# Refining an Antibody Interface on a Polyketide Cyclase/Dehydrase

The target is a polyketide cyclase/dehydrase from Alteromonadaceae, and the sequence shown may be only one domain of it. The antibody's site on it combines two kinds of surface: helices that supply a mostly hydrophobic patch, and loops that supply a more polar stretch with a large aromatic residue in it.

Target sequence: MNALSAGLVPAMVISLSAHAEVKGIGEYGFIIENRVQVATSPEVSWSALVNDVGKWWPGDHSWFGKAENFSIAASAGGCFCEISGENQVQHMQVEVVQPPGLLRMTGGLGPLQSMGLYGALDWKLSGTDTGTEIVLTYKVHGFNPEGFKELAPIVDHVQGLQLGGLKDYLSADGPTK

The binder is an antibody Fv, made of a heavy-chain and a light-chain variable domain, each numbered sequentially from its first residue.

Starting design: VH: EVKLLESGPGLVAPSESLSITCTISGFSSTDGDVSWIRQPPGKGLEWLGVIKEFGGTYFNSLFKSRLSITRDNSKSQVFLEMDSLQTDDTAMYYCAKSLLSPIIGYWGQGTSVTVSS VL: EIVMTQSPKFMSTSIGDRVNITCKATQNVEKWLTWYQQKPGQSPQALIFLAKYRATGVPARFTGSGSGTDFTLTINNVKSEDLADYFCLQESKYPLTFGSGTKLEIK

Backbone model:
Amino acid sequence: MNALSAGLVPAMVISLSAHAEVKGIGEYGFIIENRVQVATSPEVSWSALVNDVGKWWPGDHSWFGKAENFSIAASAGGCFCEISGENQVQHMQVEVVQPPGLLRMTGGLGPLQSMGLYGALDWKLSGTDTGTEIVLTYKVHGFNPEGFKELAPIVDHVQGLQLGGLKDYLSADGPTK
Amino acid sequence: EVKLLESGPGLVAPSESLSITCTISGFSSTDGDVSWIRQPPGKGLEWLGVIKEFGGTYFNSLFKSRLSITRDNSKSQVFLEMDSLQTDDTAMYYCAKSLLSPIIGYWGQGTSVTVSS
Amino acid sequence: EIVMTQSPKFMSTSIGDRVNITCKATQNVEKWLTWYQQKPGQSPQALIFLAKYRATGVPARFTGSGSGTDFTLTINNVKSEDLADYFCLQESKYPLTFGSGTKLEIK
């Protein structure tokens, strides 16, 4: 009888941001992982990570209110610091620098510091056919009387925001190529 | 167990100022963010603002010119100041502490504030 | 500012039923959404955070789903103690904003 339907242009699917995953939760800690794909080379991505943190860190996830207060001294023993006037915090200490592929820092990032929690945070950059895969892994340990069941997924998603900030920076008017 | 207790004036005359103290006890009473939220009688929840662990603040734009939030970690206290109250500022006022920033997880019992002459 | 539209405003249900409450955001809030329960005469208490994780002590019959702009709180096997107001809160961007609330009544 009747009724023809014209074929339609498929809807454009917007890519999801960082893939966040709680890898494990134990009595004395947790492991989380966040990953993104970016179109920039490992070298450009590395430079943005270590030199431009003040331009991509989420400003409302800072102690002193401004992303520009953040810096990374990318050398063994260096500081991942936030400084505003006399007020200073070392968020993490840099332990391993292997450009352009590995930055390892240790400490309790953000609110984890005052909770007495500590861990190793790895930024791993790997070349791909289309750019770079960036994998952020945090292995956290310590004592929390309320456990880690609620804490781990929150930390995982906050790290996704931080990694997403870097991804967005690299996708827009980011560093010079 | 984290507990929060609000203490306020109860009754405030129109055009006057409101001061509410949030006292926090339990493990980790001095860390985390503290938000202020209000609930007018029979109505929904209205977020007023937050003070972050180390003193940064953010406010609801509707109230920003009238609000001040401060904290004294030596006493485990957070303070809400609100100026120029009118009758539509009558509400239950809550302080609430983050589970982990920015997620609000622990609520006080609230304190009732009535703005009336 | 991100507006959270919550529905329904009122719901009357029977013990044992399944209830869905929705929140829609005017902007992408990713997974930064928390559900609160406020029983009569009480302050709110967290039920579900990050759209899907139950807070400590919350029964498994409460589940959360969604991401981006569309979120659902599901209450399976409703019990008499579930009589309450329910609110969502987006925590993606300051200012934080609540949904308008859903009053759940039990027949």
């Amino acid at each position: 009888m009747n009724a023809l339907s014209a074929g339609l242009v498929p809807a454009m699917v917007i890519s999801l941001s960082a893939h966040a995953e709680v890898k494990g939760i134990g009595e004395y800690g947790f492991i989380i992982e966040n990953r993104v794909q970016v179109a920039t080379s490992p070298e450009v991505s590395w430079s943005a990570l270590v030199n431009d943190v003040g331009k991509w860190w989420p400003g409302d996830h800072s102690w002193f209110g401004k992303a520009e207060n953040f810096s990374i001294a990318a050398s063994a023993g260096g500081c991942f610091c936030e400084i505003s006037g006399e007020n200073q915090v070392q968020h993490m200490q840099v332990e391993v620098v292997q450009p352009p592929g590995l930055l390892r820092m240790t400490g309790g990032l953000g609110p984890l510091q005052s909770m007495g929690l500590y861990g190793a945070l790895d930024w791993k950059l790997s070349g791909t056919d289309t750019g770079t895969e960036i994998v952020l892994t945090y292995k956290v340990h310590g004592f929390n009387p309320e456990g880690f069941k609620e804490l781990a997924p929150i930390v995982d998603h906050v790290q996704g925001l931080q990694l997403g900030g870097l991804k967005d920076y690299l996708s827009a008017d980011g560093p010079t190529k | 167990e984290v507990k929060l207790l609000e203490s306020g004036p109860g009754l405030v005359a129109p055009s006057e100022s409101l001061s509410i103290t949030c006292t926090i006890s339990g493990f980790s009473s001095t860390d985390g963010d503290v938000s202020w939220i209000r609930q007018p009688p029979g109505k929904g929840l209205e977020w007023l603002g937050v003070i972050k662990e180390f003193g940064g603040t953010y406010f609801n734009s509707l109230f920003k010119s009238r609000l001040s939030i401060t904290r004294d970690n030596s006493k485990s206290q957070v303070f809400l100041e609100m100026d120029s109250l009118q009758t539509d500022d009558t509400a239950m006022y809550y302080c609430a502490k983050s589970l982990l920033s920015p997620i609000i997880g622990y609520w006080g019992q609230g304190t009732s504030v009535t703005v009336s002459s | 500012e991100i507006v959270m539209t919550q529905s329904p405003k009122f719901m009357s249900t029977s013990i044992g039923d399944r209830v869905n409450i929705t929140c829609k955001a005017t902007q992408n809030v990713e997974k930064w959404l928390t559900w609160y329960q406020q029983k009569p005469g009480q302050s709110p208490q967290a039920l579900i955070f990050l759209a899907k994780y139950r807070a400590t002590g919350v029964p498994a019959r409460f589940t959360g789903s969604g991401s981006g702009t569309d979120f659902t709180l599901t209450i399976n096997n409703v019990k008499s103690e579930d009589l309450a107001d329910y609110f969502c809160l987006q925590e993606s961007k300051y200012p934080l904003t609540f949904g308008s609330g859903t009053k759940l009544e039990i027949k």

On the target's helices, the hydrophobic patch includes Pro111, Leu112, Leu151, Ile154, Val155 and Leu161, with Glu150 and His157 adding polarity. The main loop runs from Gly59 to Gly65 and contains Asp60 and the broad aromatic Trp63.

The structures and outcomes described here are computational: they were worked out by scoring modelled interfaces, not by experiment. Each mutant was compared with the incumbent, the best design so far, and replaced it only if it ranked better.

## The heavy-chain loops around the helices and Trp63

The first mutant combined heavy-chain Asp31Asn and Leu100Ile with light-chain Glu30Arg. It ranked about level with the starting design, which remained the incumbent. Heavy-chain Leu100 had lain against the target's Pro111, Leu151, Ile154 and Val155; isoleucine kept all but Val155. The other two positions made only slight contacts before and after. Leucine and isoleucine are similar in size and greasiness, which probably explains the small effect.

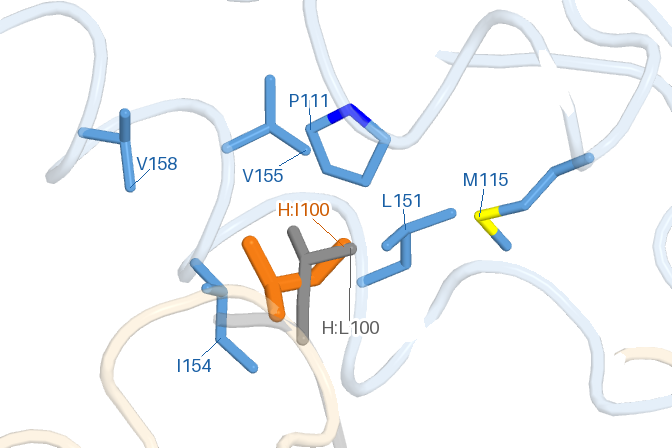
Heavy-chain Leu100Ile near the target's Leu151, Ile154 and Val155, with the old side chain gray, the new one orange and target residues blue. Dashes in these pictures mark polar contacts in a single prediction; a bond that most other predictions lack is treated as absent in the text.

Next came a single change, heavy-chain Tyr106Ile. Predicted binding was essentially unchanged, and the incumbent stayed. Tyr106 had formed a hydrogen bond with the target's Glu146, whereas isoleucine, whose side chain has no polar group to offer, made no lasting contact. The bond's loss without a clear penalty suggests that it contributed little to the predicted binding.

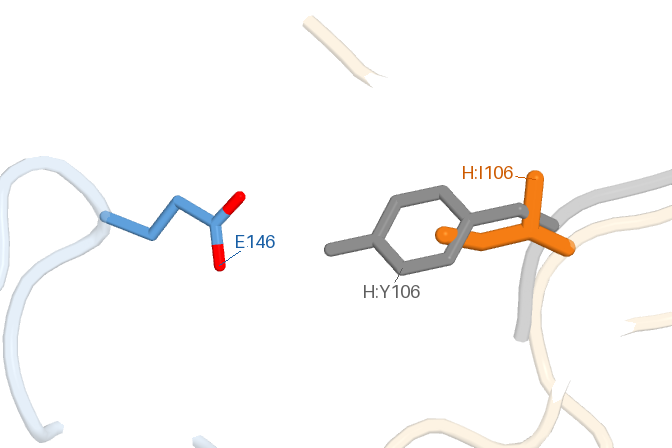
Heavy-chain Tyr106Ile beside the target's Glu146.

The following mutant paired heavy-chain Tyr58His with Ile103Met. It ranked worse and was set aside. At position 58, tyrosine had lightly touched the target's Gly59 and Asp60; histidine reached only Asp60. At position 103, methionine still lay against Ile154, as isoleucine had. The smaller ring at 58 may have covered less of the loop, but the two changes were not tested apart.

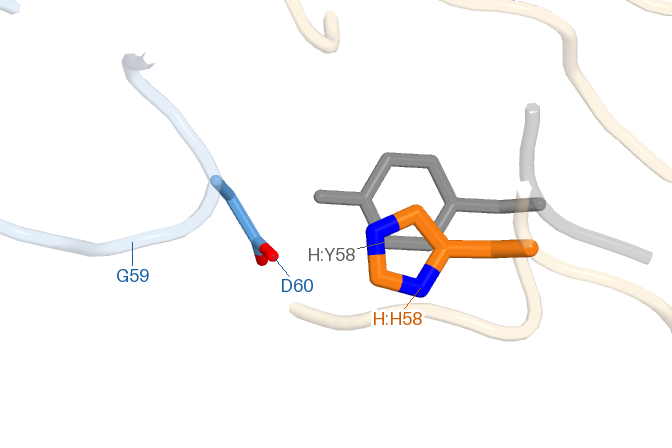
Heavy-chain Tyr58His near the target's Gly59 and Asp60.

Heavy-chain Phe54Lys was then tried alone. This mutant ranked far worse, so the incumbent was kept. Phe54 had rested against the target's Trp63, but the model could not settle on a reliable position for the lysine. A likely reason is that a charged chain was a poor substitute for an aromatic ring beside this large aromatic residue.

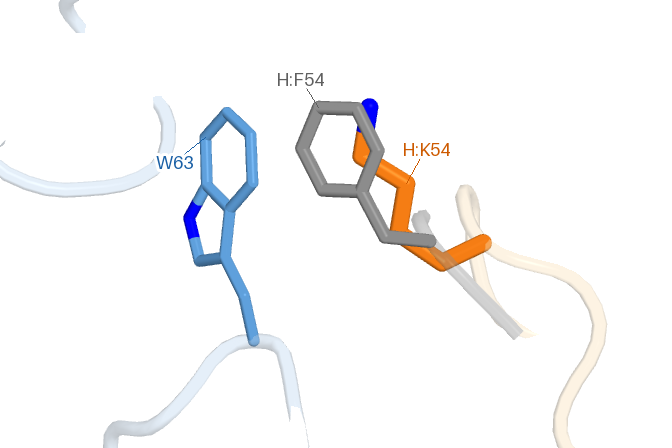
Heavy-chain Phe54Lys facing the target's Trp63.

Another single change, heavy-chain Asp31Pro, followed. It ranked better than the starting design and became the new incumbent. The contacts do not explain why: Asp31 had grazed the target's Ser114 and Met115, proline grazed only Ser114, and heavy-chain Leu100 no longer lay against Val155. Removing the negative charge is not a sufficient account either, since the mutant containing Asp31Asn had shown no gain.

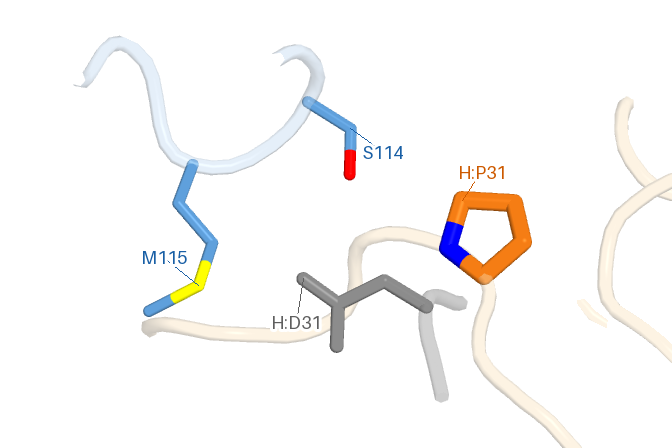
Heavy-chain Asp31Pro near the target's Ser114 and Met115.

## The light-chain framework and second loop

With Pro31 in place, the next mutant joined heavy-chain Tyr58Ser and Ser101Val to light-chain Phe49Tyr. Its predicted binding was far weaker, and the incumbent stayed. Serine at 58 lost tyrosine's contact with the target's Asp60, and heavy-chain Pro102 lost its contact with His61. Valine at 101 made only slight contacts, as serine had. Light-chain Tyr49 gained a side-chain hydrogen bond to the backbone of Glu150 and kept Ile154. That new bond evidently did not offset the rest; losing the large ring at 58 may have mattered, though the changes came together.

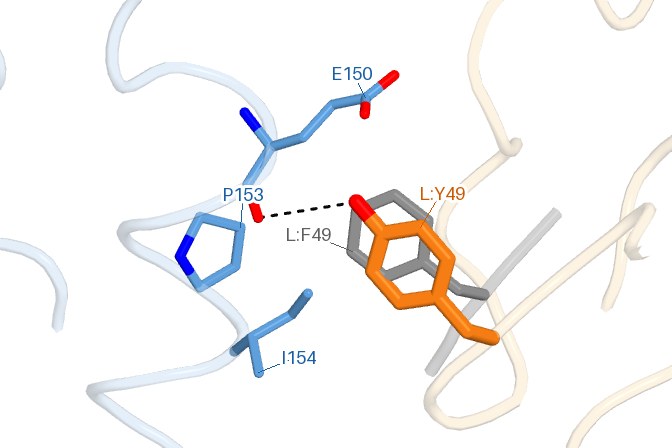
Light-chain Phe49Tyr near the target's Glu150, Pro153 and Ile154.

Heavy-chain Tyr58Gln, light-chain Lys31His and light-chain Tyr53Leu were tested together. The mutant ranked worse than the incumbent, which was retained. Glutamine at 58 held no lasting contact, so Asp60 was again left without that partner. Histidine at light-chain 31 still met the target's His157, and leucine at 53 kept Pro153 while adding Ile154. Heavy-chain Leu100 traded Leu151 for Val155 and Val158. The missing aromatic ring at 58 is a plausible contributor, but not an isolated cause.

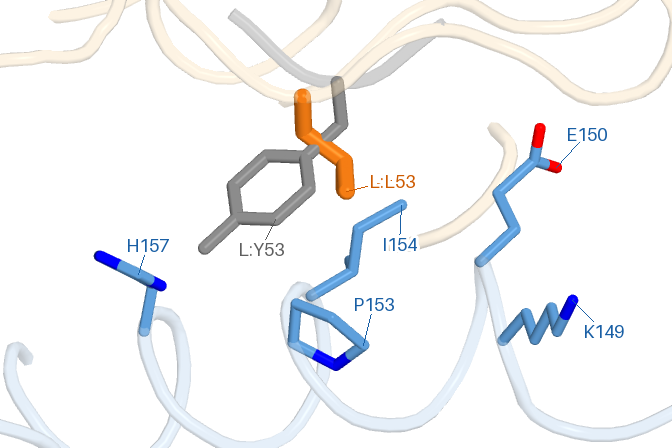
Light-chain Tyr53Leu near the target's Pro153 and Ile154.

Light-chain Phe49Trp was made on its own. It was predicted to diminish binding, and the incumbent did not change. Phe49 had lain against both Glu150 and Ile154. Tryptophan kept Glu150, and added a hydrogen bond to it, but lost Ile154; nearby, light-chain Lys31 lost His157. The larger ring system probably fitted this spot less well than phenylalanine.

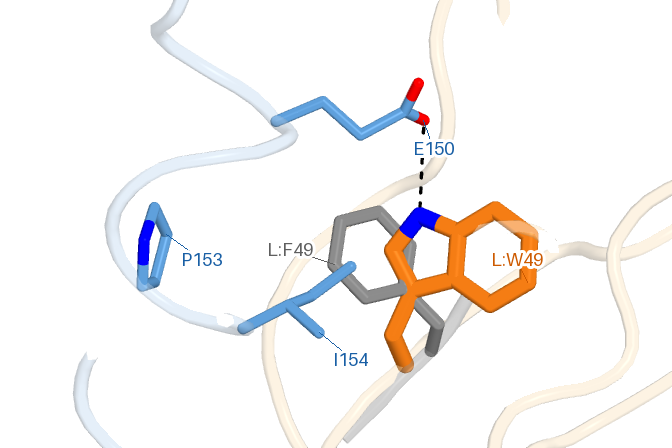
Light-chain Phe49Trp near the target's Glu150, Pro153 and Ile154.

Two light-chain changes came next, Leu50Pro and Tyr53Ser. Together they ranked worse, leaving the incumbent in place. Leu50 had covered the target's Pro153, Ile154 and His157, and Tyr53 had also covered Pro153; neither replacement kept a lasting contact. The antibody shifted on the target in the model, and heavy-chain Tyr58 picked up Gly59, Ser62 and Gly65. The likely problem was too little hydrophobic bulk against the helix, although the mutant cannot divide the blame between the two positions.

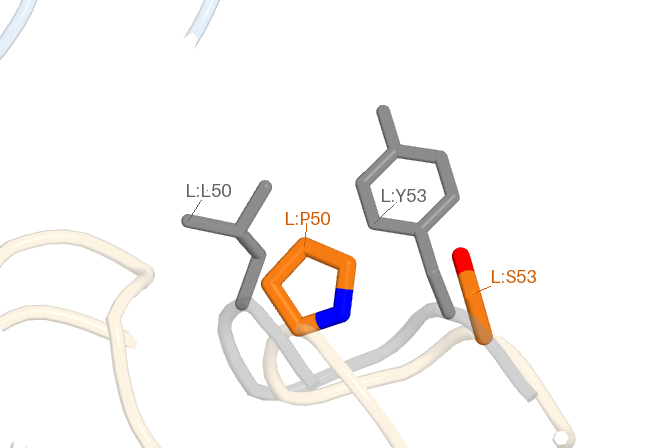
Light-chain Leu50Pro and Tyr53Ser, with the old binder laid onto the new pose and no target residue close enough to be drawn.

The next mutant carried light-chain Phe49Ile and Leu50Met. It ranked far worse, and the incumbent held. The old pair had jointly covered Glu150, Pro153, Ile154 and His157 on the target. Neither new side chain could be placed with confidence, so its contacts cannot be read reliably. Both replacements are hydrophobic, which suggests that greasiness alone was not enough and that shape mattered too.

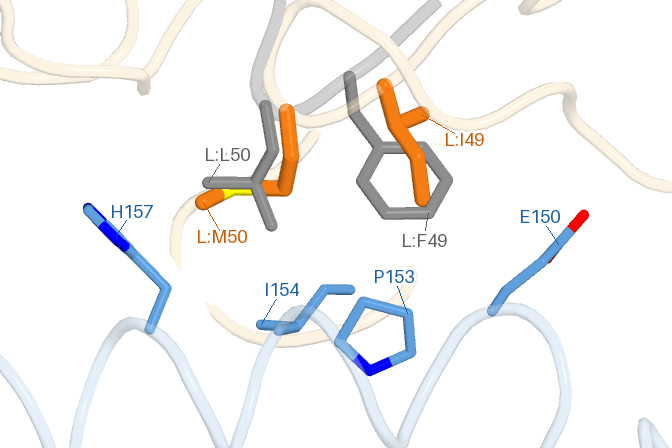
Light-chain Phe49Ile and Leu50Met near the target's Glu150, Pro153, Ile154 and His157.

## The outer light-chain contacts and the first heavy-chain loop

Light-chain Tyr94His was tried alone. The mutant ranked on a par with the incumbent and did not replace it. Tyrosine had rested against the target's Asp60, while histidine kept only a slight contact. The smaller ring probably covered less of Asp60, yet this appeared to matter little to the prediction.

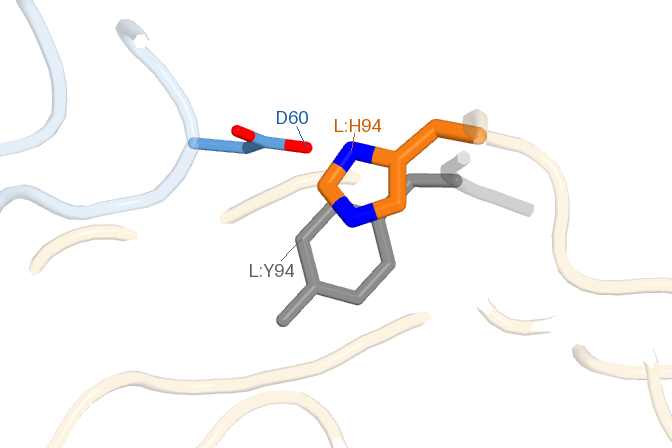
Light-chain Tyr94His beside the target's Asp60.

Heavy-chain Ser29Asn and light-chain Ala55Tyr were then combined. There was no clear change in rank, and the incumbent remained. Asn29 grazed the target's Ser114, with which serine had made no lasting contact. Tyr55 lay against Glu150, where alanine had made only slight contact, and the backbone of light-chain Arg54 gained a hydrogen bond to Lys149. Against this, heavy-chain Tyr58 and light-chain Tyr94 lost Asp60, and heavy-chain Pro102 lost His61. Gains and losses may simply have balanced.

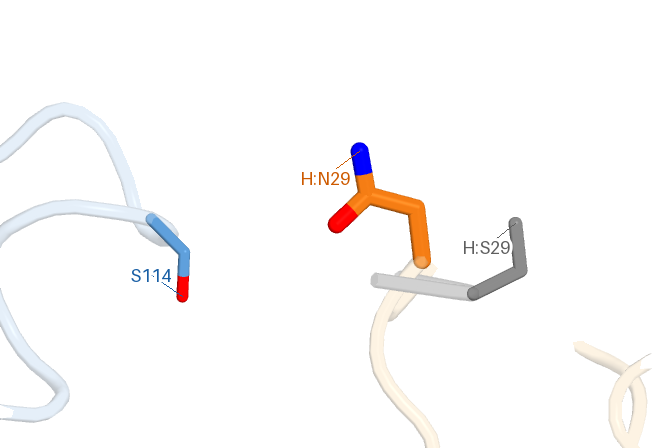
Heavy-chain Ser29Asn near the target's Ser114.

## The center of the third heavy-chain loop

The next mutant combined heavy-chain Leu100Tyr and Ile103Val with light-chain Ala55Tyr. It ranked better, and all three changes passed into the new incumbent. Leu100 had covered Pro111, Leu151 and Ile154; Tyr100 covered those and also Leu112, Val155 and Val158. Val103 kept Ile154, and light-chain Tyr55 again lay against Glu150. Heavy-chain Ser28 gained contact with Pro145, and Thr30 with Ser114 and Met115, while light-chain Lys31 lost His157. The larger aromatic side chain at 100 offers a natural explanation, but its share was not isolated.

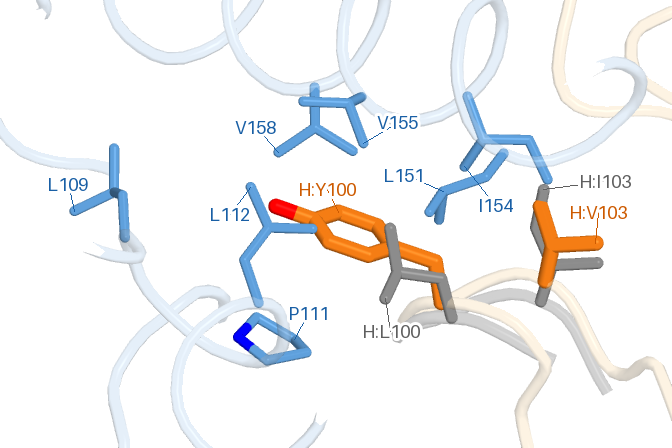
Heavy-chain Leu100Tyr and Ile103Val near the target's Pro111, Leu112, Ile154 and Val158.

## The second heavy-chain loop at Trp63

Heavy-chain Phe54Gly and light-chain Glu30Asp were introduced next. Predicted binding was stronger, and this mutant became the incumbent. Phe54 had rested against the target's Trp63 and Phe64. Gly54 instead formed a backbone-to-backbone hydrogen bond with Trp63, as did neighbouring Gly55, while heavy-chain Lys52 and Glu53 now lay against the tryptophan. Light-chain Asp30 lost even the slight touch that glutamate had made with Leu161. Removing the bulky ring probably made room for the loop's backbone, though the two changes were not separated.

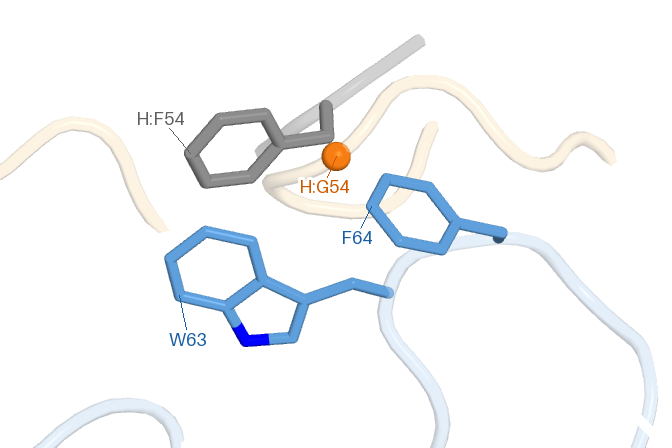
Heavy-chain Phe54Gly facing the target's Trp63 and Phe64.

Heavy-chain Tyr58Lys and Tyr100Leu were joined by light-chain Tyr94Phe. The mutant ranked worse, and the incumbent was kept. Tyr58 had been resting against Asp60 and Gly65, with side-chain hydrogen bonds to the backbones of Gly59 and Gly65; lysine only brushed Asp60. Leu100 gave up Leu112 and Val158, while Phe94 still met Asp60. Lost aromatic surface at 58 and 100 is the likely theme, with no way to weigh each change.

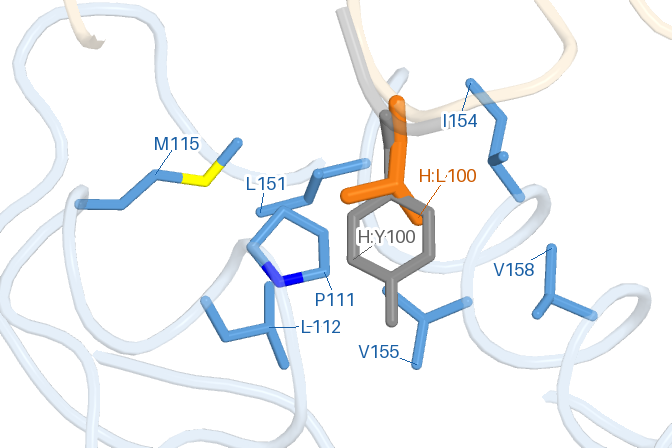
Heavy-chain Tyr100Leu near the target's Leu112, Leu151, Ile154 and Val158.

Another mutant combined heavy-chain Gly54Phe with light-chain Trp32Leu and Tyr55Phe. It ranked far worse, so the incumbent stood. Phe54 again rested against Trp63, but the backbone hydrogen bonds from positions 54 and 55 were lost, and Tyr58 lost Asp60 and Gly65. Leu32 kept His157 and Leu161 but not Val158; Phe55 still met Glu150. New contacts from light-chain Asp30 and Lys31 to His157 did not compensate. The smaller side chain at 32 may have weakened the hydrophobic contact, but three changes share the result.

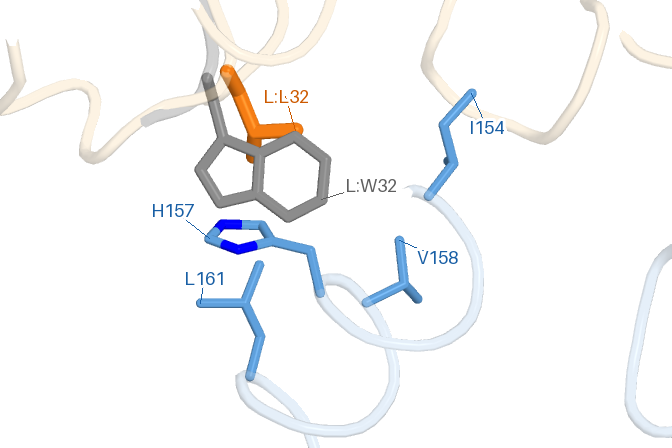
Light-chain Trp32Leu near the target's His157, Val158 and Leu161.

## The finished interface

The best design was therefore the incumbent carrying heavy-chain Asp31Pro, Phe54Gly, Leu100Tyr and Ile103Val with light-chain Glu30Asp and Ala55Tyr. It ranked far better than the starting design, and its interface was modelled with confidence.

Final design: VH: EVKLLESGPGLVAPSESLSITCTISGFSSTPGDVSWIRQPPGKGLEWLGVIKEGGGTYFNSLFKSRLSITRDNSKSQVFLEMDSLQTDDTAMYYCAKSLYSPVIGYWGQGTSVTVSS VL: EIVMTQSPKFMSTSIGDRVNITCKATQNVDKWLTWYQQKPGQSPQALIFLAKYRYTGVPARFTGSGSGTDFTLTINNVKSEDLADYFCLQESKYPLTFGSGTKLEIK

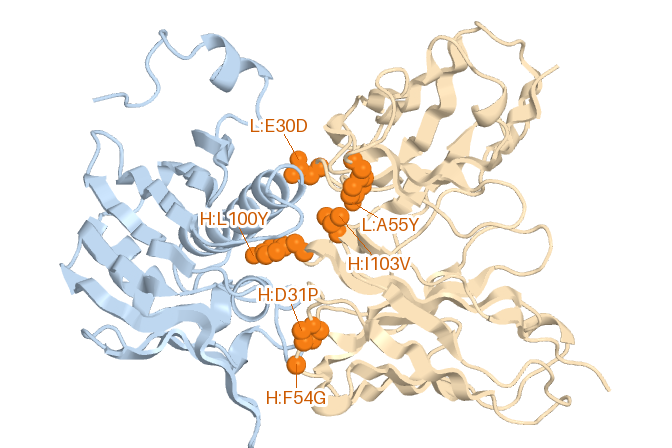
The whole final complex, with the target pale blue, the binder pale orange, and side chains that differ from the start shown as orange spheres.

## What this target wants from a binder

On the helices, the predictions favored broad hydrophobic and aromatic cover. Heavy-chain position 100 looked best as tyrosine, reaching from Pro111 to Val158, though it was always tested alongside other changes. Light-chain 49 favored phenylalanine: tryptophan alone ranked worse, and tyrosine and isoleucine appeared in combined mutants that ranked far worse. Leucine at light-chain 50, tyrosine at 53 and tryptophan at 32 are sensible to keep, since every mutant that altered them lost ground, always in company.

Around the Gly59 to Gly65 loop, heavy-chain Tyr58 deserves protection. Histidine, serine, glutamine and lysine all appeared in mutants that ranked worse, though never alone. At heavy-chain 54, facing Trp63, the predictions favored a small residue that leaves room for backbone hydrogen bonds. Lysine there is the clearest thing to avoid, because it ranked far worse by itself; the case for glycine over phenylalanine rests on combined changes.

Other positions appeared more forgiving. Heavy-chain Tyr106 could lose its bond to Glu146, and light-chain Tyr94 could become histidine, with little predicted cost. Proline at heavy-chain 31 was favored on its own, for reasons the contacts do not reveal. The broader lesson is that a new hydrogen bond did not guarantee a better rank: the contacts lost alongside it may have mattered as well.